Minibinder substitutions against a DUF1795 domain-containing protein

An arginine stands out in the binding site of the DUF1795 domain-containing protein from Chitinophagaceae bacterium, placing a long, charged side chain on a strand beside hydrophobic residues. The binder is an 87-residue minibinder with three helices and an acidic tail.

Target sequence: MEQLYLQIINDYDWMRKLFIAGFFLLPFCTTAQTWKTYANDANHFSASYPADWTQKTKDDGLTFFTSPKENAKDNYLENVNIISRENDLFDSLKIQDILPTVTADFSSVLNKATLESKKFFTWNGQDALEIIITGFPKKNSQQKVRIVQWFCFYKKRLYTATFSRNAVTNSFADIGRKIMAGIVFKD

Starting binder sequence: DEEELEELEEELEDLIARFMDAAGGENGDEAAEFIDSLLNKGGKTEESYKKIIEVIRFFIELRFRPARRFSDDDDDEDEEAEEFEEE

Here is the predicted structure of the unmutated complex.
């Protein structure tokens, strides 16, 4: 009688330990999305992005990472883009100096454009600016978009990254910001 | 050369006008201050004007980029799509 009781308790405890161990492993495995690295030596950066995202770089160095289509009705693919430009004058500027140019009226490019926020922060150890804009694309006026832009100076280059997404859904909100946060400025 | 400098000054004035038109409203004074700071740092030389022109062109481009998407960047190929939009 005591031996059967101890066996039942031991079997239950063993099953509970397996469940707990499996539970801790699931968080580390379930989001093990493969990430790729893209390096652009000519434009002095590297980035990491999900392997199921599409990468494209234009001849002028503008680099895109575009999300997969979520469904057949997805009319706006999320994307992150990055570009940098070198100019000797950038050494004499602070990130605060660009505020007027990046908070301009966007009504020429977005219907009902709204500047939702502007703030200074740190991006890869550099003083940086974030702005957030919402509005309606001219070609797709029914789909509200949310646009996050990051700016910083590093070694005579102005780096800019833009995350554009559907303003209604949050499907890739965290992934897009993670891509931008993981951009590395190179010498 | 004086002719090249005048051409650069005309280009610069046109770009400043485009930049200021985009700045509009409440940011107009701050945008003007940004332009003045660029002009004061450089000087009135061909080399300086070329660098300033490049900066202003880039900031104009950046303003339009928030509306760009992957498909919009393929619009250089959309001359075929414009032909498909027959009136």
């Amino acid at each position: 009688m005591e031996q059967l009781y101890l066996q039942i308790i031991n079997d239950y405890d063993w099953m509970r330990k397996l469940f707990i161990a499996g539970f801790f492993l699931l968080p580390f495995c379930t989001t093990a999305q493969t990430w790729k690295t893209y390096a652009n030596d000519a434009n002095h950066f590297s980035a990491s992005y999900p392997a199921d995202w599409t990468q494209k770089t234009k001849d002028d160095g503008l680099t895109f990472f575009t999300s997969p289509k979520e469904n057949a009705k997805d009319n706006y693919l999320e994307n992150v883009n990055i570009i940098s430009r070198e100019n000797d004058l950038f050494d004499s500027l602070k990130i605060q100096d660009i505020l007027p140019t990046v908070t301009a009226d966007f009504s020429s490019v977005l219907n009902k454009a709204t500047l939702e926020s502007k703030k200074f922060f740190t991006w890869n150890g550099q003083d940086a600016l974030e702005i957030i804009i919402t509005g309606f694309p001219k070609k797709n006026s029914q789909q509200k978009v949310r646009i996050v832009q990051w700016f910083c100076f590093y070694k005579k280059r102005l780096y800019t990254a833009t995350f554009s997404r559907n303003a209604v859904t949050n499907s890739f909100a965290d992934i897009g910001r993670k891509i931008m946060a993981g951009i590395v400025f190179k010498d | 050369d004086e002719e090249e400098l005048e051409e650069l000054e005309e280009e610069l004035e046109d770009l400043i006008a485009r930049f200021m038109d985009a700045a509009g409203g409440e940011n107009g004074d701050e945008a003007a201050e940004f332009i003045d700071s660029l002009l004061n740092k450089g000087g009135k030389t061909e080399e300086s004007y070329k660098k300033i022109i490049e900066v202003i062109r880039f900031f104009i481009e950046l303003r339009f980029r928030p509306a760009r998407r992957f498909s919009d960047d393929d619009d250089d190929e959309d001359e075929e799509a414009e032909e498909f939009e027959e009136e």

All structures and effects described here come from computation, with none measured in the laboratory. Each variant is made from the baseline, meaning the best design so far, and compared with it. Substitutions are always in the binder.

The variant with Phe59Tyr, Ala67Ile and Arg68Trp has much lower predicted affinity. On helix 3, Tyr59 keeps the contacts with target Ile98 and Leu158 and adds Thr101, while Ile67 gives up alanine's packing against target Val109. In the following loop, Trp68 reaches target Ile147, which binder Pro66 no longer touches. The binder shifts on the target, possibly to accommodate the added bulk, and the starting design remains the baseline.

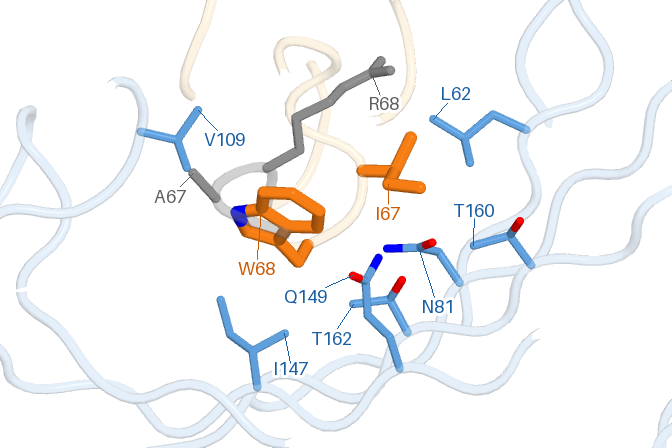
Arg68Trp and Ala67Ile near target Val109, Ile147 and Gln149, with the old binder laid onto the new pose, old side chains in gray, new ones in orange and target residues in blue. Throughout, dashed lines are the polar contacts of just the one model drawn; the text follows the consensus of the predictions, so the two can differ.

Combining Ala23Leu and Phe59Trp greatly destabilizes the modelled complex. Leu23 on helix 1 rests against target Ala104, which alanine only grazed. Trp59 keeps target Ile98 but trades Leu158 for Thr101, suggesting that the larger ring fits differently from phenylalanine. Neither substitution is kept.

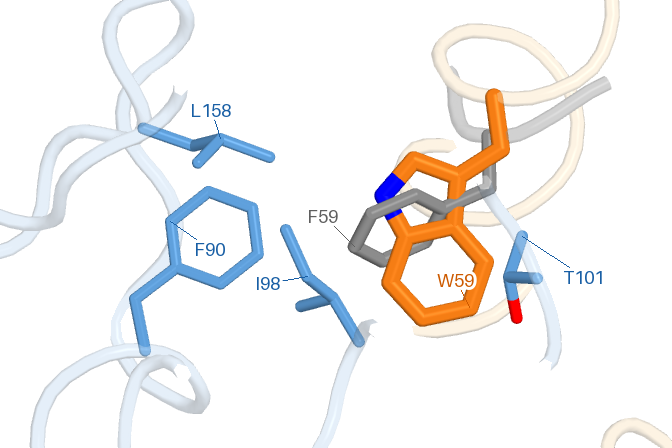
Phe59Trp among target Phe90, Ile98, Thr101 and Leu158.

Lys41Ile, Phe58Tyr, Phe59Tyr and Asp75Tyr together impair predicted binding and are dropped. Ile41 meets target Ser92 as lysine did, and tail position 75 stays unengaged. On helix 3, Tyr58 retains target Arg85 and Leu158 but loses Ile83 and Thr160, while Tyr59 again adds Thr101. Binder Asn27, Pro66 and Arg69 also lose contacts. Hydroxyl groups are costly to bury without a partner, which may count against these tyrosines.

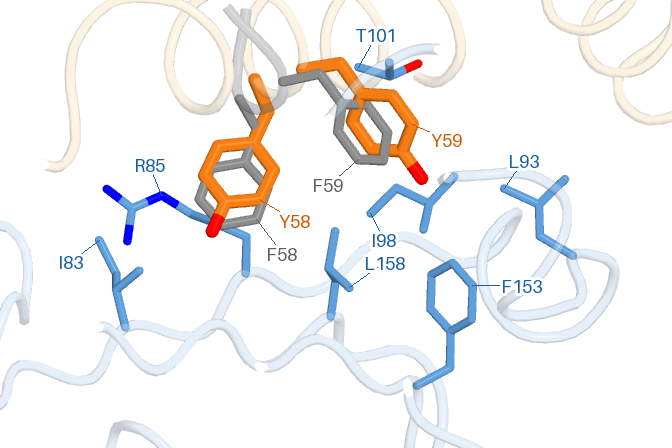
Phe58Tyr and Phe59Tyr beside target Ile83, Arg85, Ile98, Thr101 and Leu158.

The variant Asn27Ser, Phe34Ala and Val55Phe shows a large loss in computed affinity and is discarded. In the baseline, Asn27 hydrogen bonds to target Thr103, Phe34 covers target Leu93 and Asp97, and Val55 sits against target Asn87 and Phe90. The variant cannot be placed reliably on the target, so its contacts are unknown. Lost packing on helix 2, crowding on helix 3 and lost loop hydrogen bonds are all possible causes.

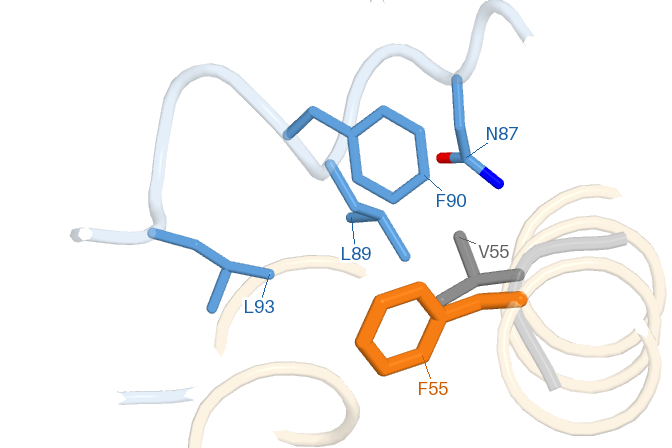
Val55Phe with target Asn87, Leu89, Phe90 and Leu93.

Computationally, the binder carrying Phe58Glu and Phe59Met binds less favorably than the baseline, which stays. Glu58 touches only target Arg85, abandoning Ile83, Leu158 and Thr160, and Met59 exchanges target Leu158 for Thr101. Binder Leu62 picks up target Phe151 and Leu158, but neither that nor an acid beside the arginine appears to make up for the missing rings.

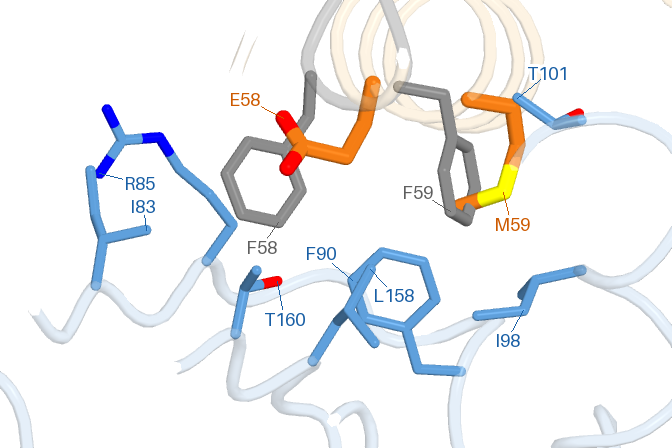
Phe59Met and Phe58Glu near target Ile83, Arg85, Ile98 and Leu158.

With Phe34Met, Phe64Ile, Phe70Trp and Asp73Phe, predicted affinity is roughly maintained. Met34 holds target Leu93 but loses Asp97, and Ile64 only brushes target Val109. In the tail, Trp70 largely withdraws from target Lys56, Phe64 and Thr66, while Phe73 settles against that same target phenylalanine. The gain may offset the losses, and the baseline is unchanged.

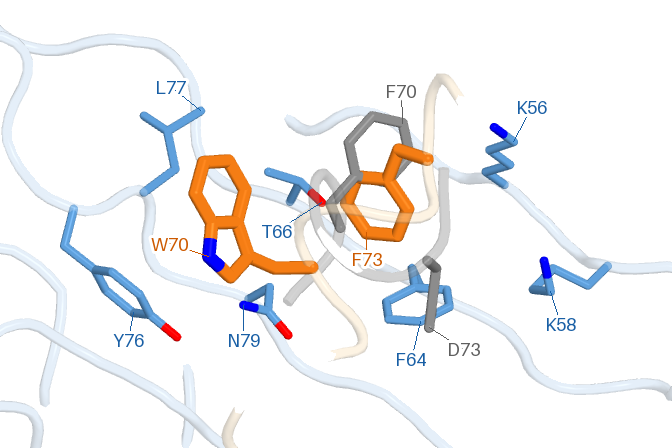
Phe70Trp and Asp73Phe beside target Lys56, Lys58, Phe64 and Thr66.

Combining Lys51Gln, Phe64Gln and Asp73Val leaves the modelled complex about as stable as before. Gln51 on helix 3 replaces a salt bridge to target Asp88 with a hydrogen bond and preserves the contacts with Asn87 and Leu89. Gln64 lets go of target Val109, and binder Asn27 loses its bond to the backbone of target Thr103. Val73 may compensate by packing against target Phe64 and Asn79. The set is not adopted.

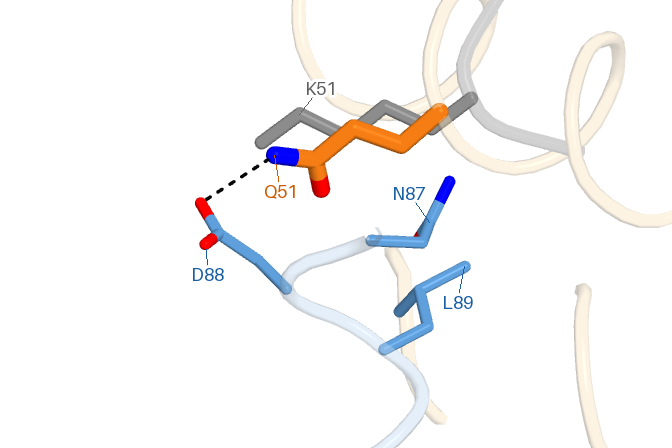
Lys51Gln next to target Asn87, Asp88 and Leu89.

Phe34Arg, Phe58Ile and Ala67Trp together weaken predicted binding. Arg34 forms a salt bridge with target Asp97 but leaves Leu93. Ile58 keeps target Arg85 and finds Phe90, losing Ile83, Leu158 and Thr160. Trp67 extends beyond target Val109 to Phe106, Leu110, Ile133, Ile147 and Gln149. The binder also shifts, and its Asn27, Pro66 and Phe70 shed contacts. Extensive new packing in one place seems unable to cover the disruption elsewhere, so the baseline stands.

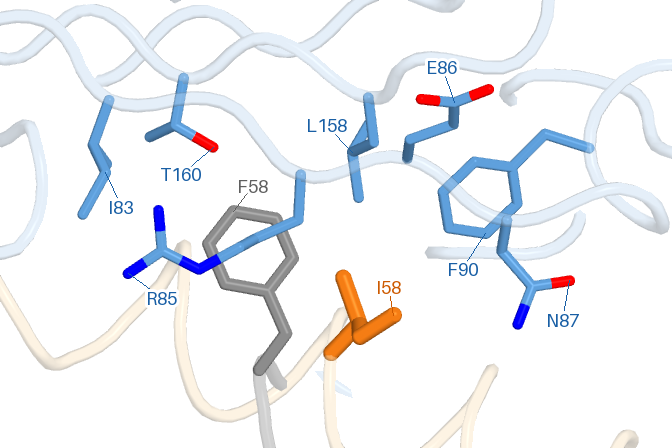
Phe58Ile among target Ile83, Arg85, Phe90, Leu158 and Thr160.

The variant Ala31Val and Arg65Asn shows a gain in computed affinity. On helix 2, alanine scarcely reached target Pro100, whereas Val31 lies against both Pro100 and Thr101. On helix 3, Asn65 replaces arginine's packing against target Leu62 and Asn81 with a hydrogen bond to Asn81, and binder Phe58 adds target Ser84. Filling a small gap or making a better polar pairing could explain the result. Both substitutions enter the baseline.

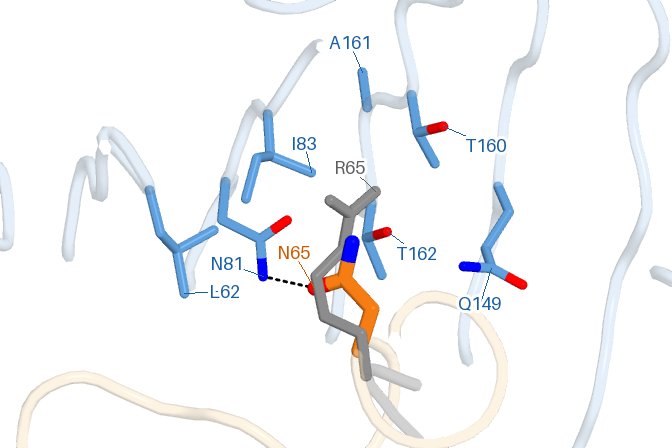
Arg65Asn near target Leu62, Asn81 and Ile83.

Computationally, the binder carrying Glu26Gln, Lys51Gln and Phe70Pro binds more favorably than this baseline. Gln26, at a previously unengaged loop position, lightly touches target Thr103 and Ala104, and Gln51 again swaps the salt bridge to target Asp88 for a hydrogen bond. Pro70 loses target Lys56, keeps Phe64 and Thr66, and adds Asn79 and a backbone hydrogen bond with Lys58. Proline may steady the tail in a useful shape, although its effect is not isolated. Elsewhere, binder Phe64 gains target Ser108, while binder Arg63 loses a bond to the backbone of target Asp105. All three substitutions carry forward.

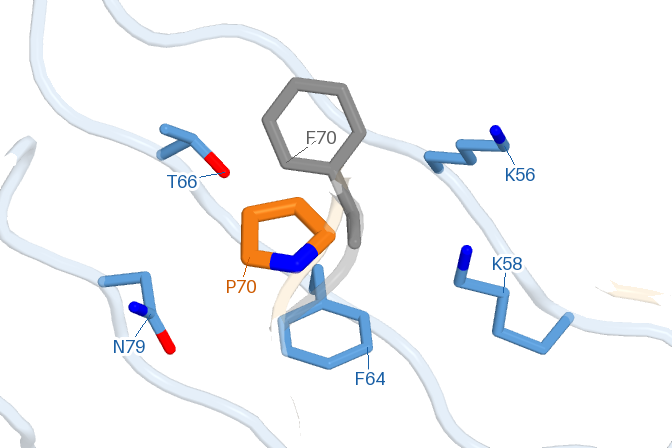
Phe70Pro with target Lys56, Lys58, Phe64, Thr66 and Asn79.

With Ala22Leu, Ala23Val, Lys50Arg and Pro66Leu, predicted affinity improves. The helix 1 alanines hardly met the target, but Leu22 now reaches target Ser108, and Val23 contacts target Ala104 and pairs backbone to backbone with Asp105. Arg50, like the lysine before it, has no lasting partner. Where proline touched only target Ile147, Leu66 also engages Phe106, Val109, Ile133 and Gln149, a largely hydrophobic patch that plausibly suits it. Binder Arg63 gains hydrogen bonds to the backbones of target Thr101 and Asp105, while binder Asn27 loses its hold on target Pro100 and Thr103. All four substitutions join the baseline.

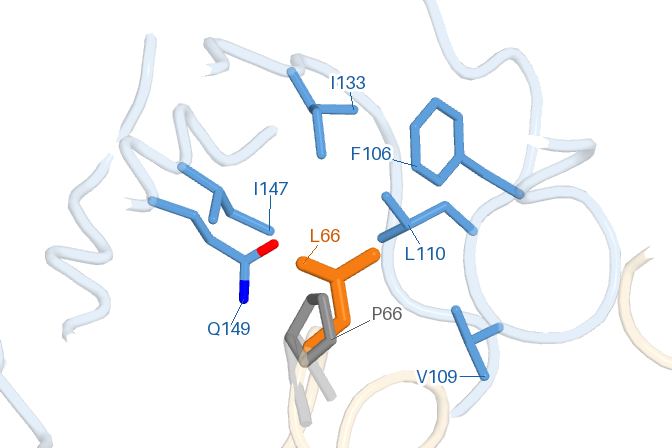
Pro66Leu among target Phe106, Val109, Leu110, Ile133, Ile147 and Gln149.

Combining Leu62Ile and Glu77Leu leaves the stability of the modelled complex essentially unchanged. Ile62 on helix 3 keeps target Thr160 and adds Phe151, while Leu77 in the tail loses a marginal contact with target Asp59. Binder Asn27 recovers hydrogen bonds, but binder Val31 and Phe34 slip off target Thr101. This looks like an even trade, and neither substitution is retained.

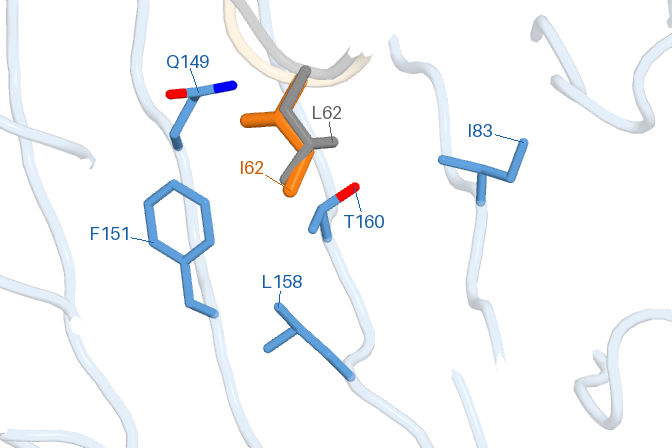
Leu62Ile near target Ile83, Phe151, Leu158 and Thr160.

Ser37Leu and Ser71Asp together do not appreciably move predicted binding. Leu37 on helix 2 meets target Leu93 and Asp97, where serine made no stable contact, and tail position 71 remains free. Binder Phe34 already covers both target residues, which may leave little to gain. The baseline stays.

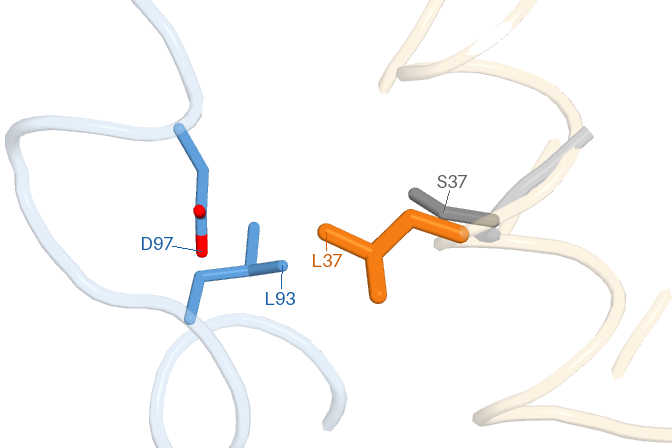
Ser37Leu beside target Leu93 and Asp97.

The variant Glu33Ser and Asp76Glu shows no real change in computed affinity. Position 33 on helix 2 and position 76 in the tail lack persistent contact with the target before and after, consistent with the neutral result. Neither substitution is carried forward.

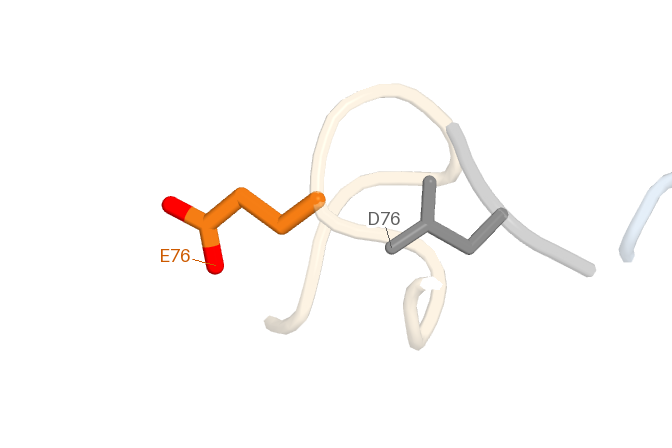
Asp76Glu, with the old binder laid onto the new pose and no target residue close enough to draw.

Computationally, the binder carrying Glu47Lys and Ser71Asp binds comparably to the baseline and does not replace it. Glu47 on helix 3 lies near target Asp88, so reversing its charge removes a potential repulsion. However, Lys47 only skims that aspartate, and Asp71 again finds no partner. Charges at this edge may be too exposed to water to matter much.

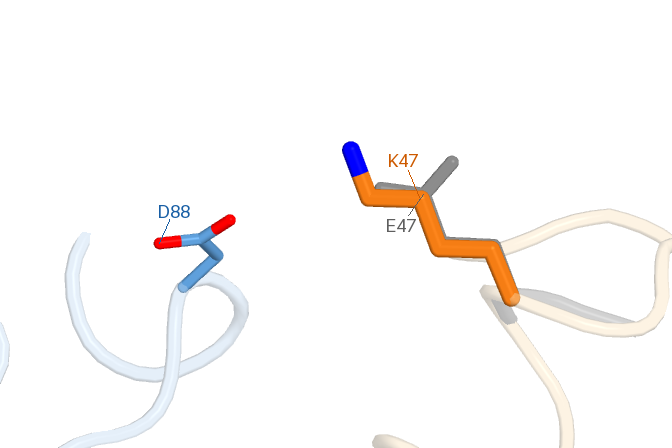
Glu47Lys near target Asp88.

With Ile16Glu, Ser37Leu and Glu47Lys, predicted affinity holds about level. Position 16 on helix 1 stays out of the interface, Leu37 again covers target Leu93 and Asp97, and Lys47 removes the like-charge pairing without forming a salt bridge. Binder Asn27 gains contacts, Val23 and Val31 lose some, and Phe34 trades target Asp97 for Ile98. The contacts seem merely redistributed, and the baseline is kept.

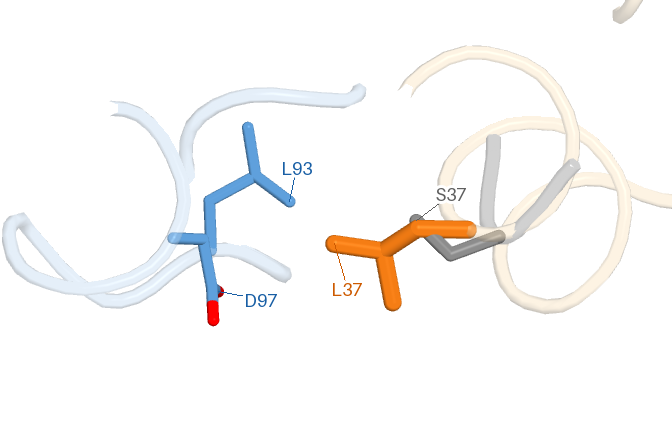
Ser37Leu with target Leu93 and Asp97.

Gln51Asn, Phe58Leu, Glu61Leu and Leu62Ile, all on helix 3, make little difference to predicted binding. Asn51 preserves the contacts with target Asn87 and Leu89. Leu58 keeps target Arg85 and Leu158, exchanging Ile83 and Ser84 for Phe90. Leu61 gives up both a salt bridge with target Arg85 and an unfavorable approach to Asp60, which may cancel out, and Ile62 again adds target Phe151. The set is not adopted, but it suggests that position 58 can do without a ring in this context.

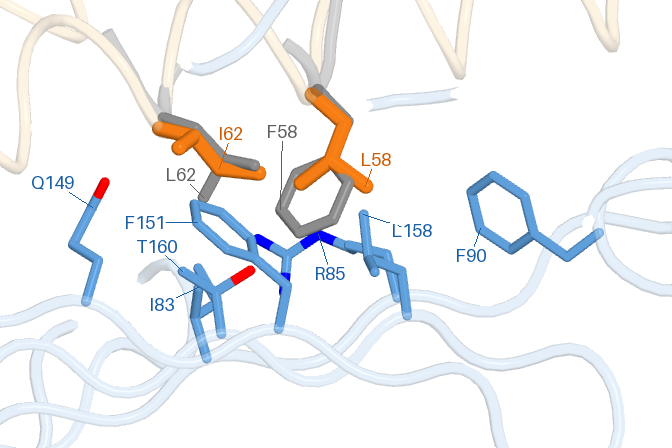
Phe58Leu and Leu62Ile among target Ile83, Arg85, Phe90, Phe151, Leu158 and Thr160.

The best design overall carries Ala22Leu, Ala23Val, Glu26Gln, Ala31Val, Lys50Arg, Lys51Gln, Arg65Asn, Pro66Leu and Phe70Pro. It is predicted to bind far better than the starting design, and its interface is modelled with confidence.

Final binder sequence: DEEELEELEEELEDLIARFMDLVGGQNGDEVAEFIDSLLNKGGKTEESYRQIIEVIRFFIELRFNLARRPSDDDDDEDEEAEEFEEE

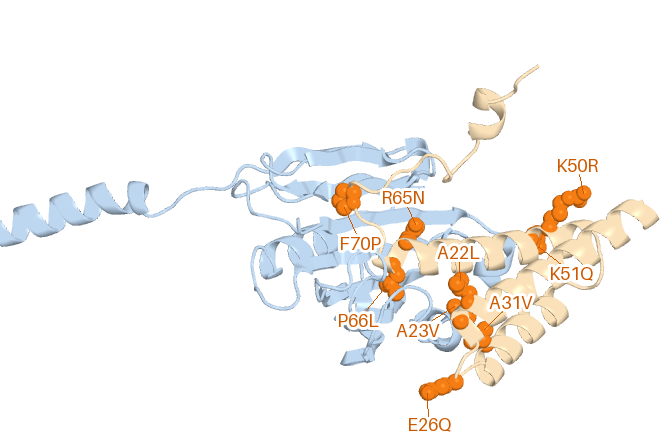
The whole final complex, with the target in pale blue, the binder in pale orange and side chains that differ from the start as orange spheres.

For this target, the predictions favor a hydrophobic face on binder helix 3. Val55 meets target Phe90, Phe58 lies along target Ile83, Arg85 and Leu158, Phe59 contacts target Ile98, Val102 and Leu158, and Leu66 occupies the patch around target Phe106 and Ile147. Binder Phe34 supports this face at target Leu93, while modest aliphatic side chains at binder positions 22, 23 and 31 close gaps along the target from Pro100 to Ser108. Around this core, the favored design forms backbone hydrogen bonds through Val23, Gln51, Arg63 and Pro70.

Because the substitutions come in groups, individual preferences remain inferences. The predictions favor keeping phenylalanine at binder position 59, since every variant with tyrosine, tryptophan or methionine there fares worse, and using phenylalanine or leucine at 58 over tyrosine, glutamate or isoleucine. They argue against bulky residues at 67, which accompany a shifted binder, and against shrinking 34 while enlarging 55. They show little reward for extra packing at 37, charge reversal at 47 or changes to side chains that stay clear of the target.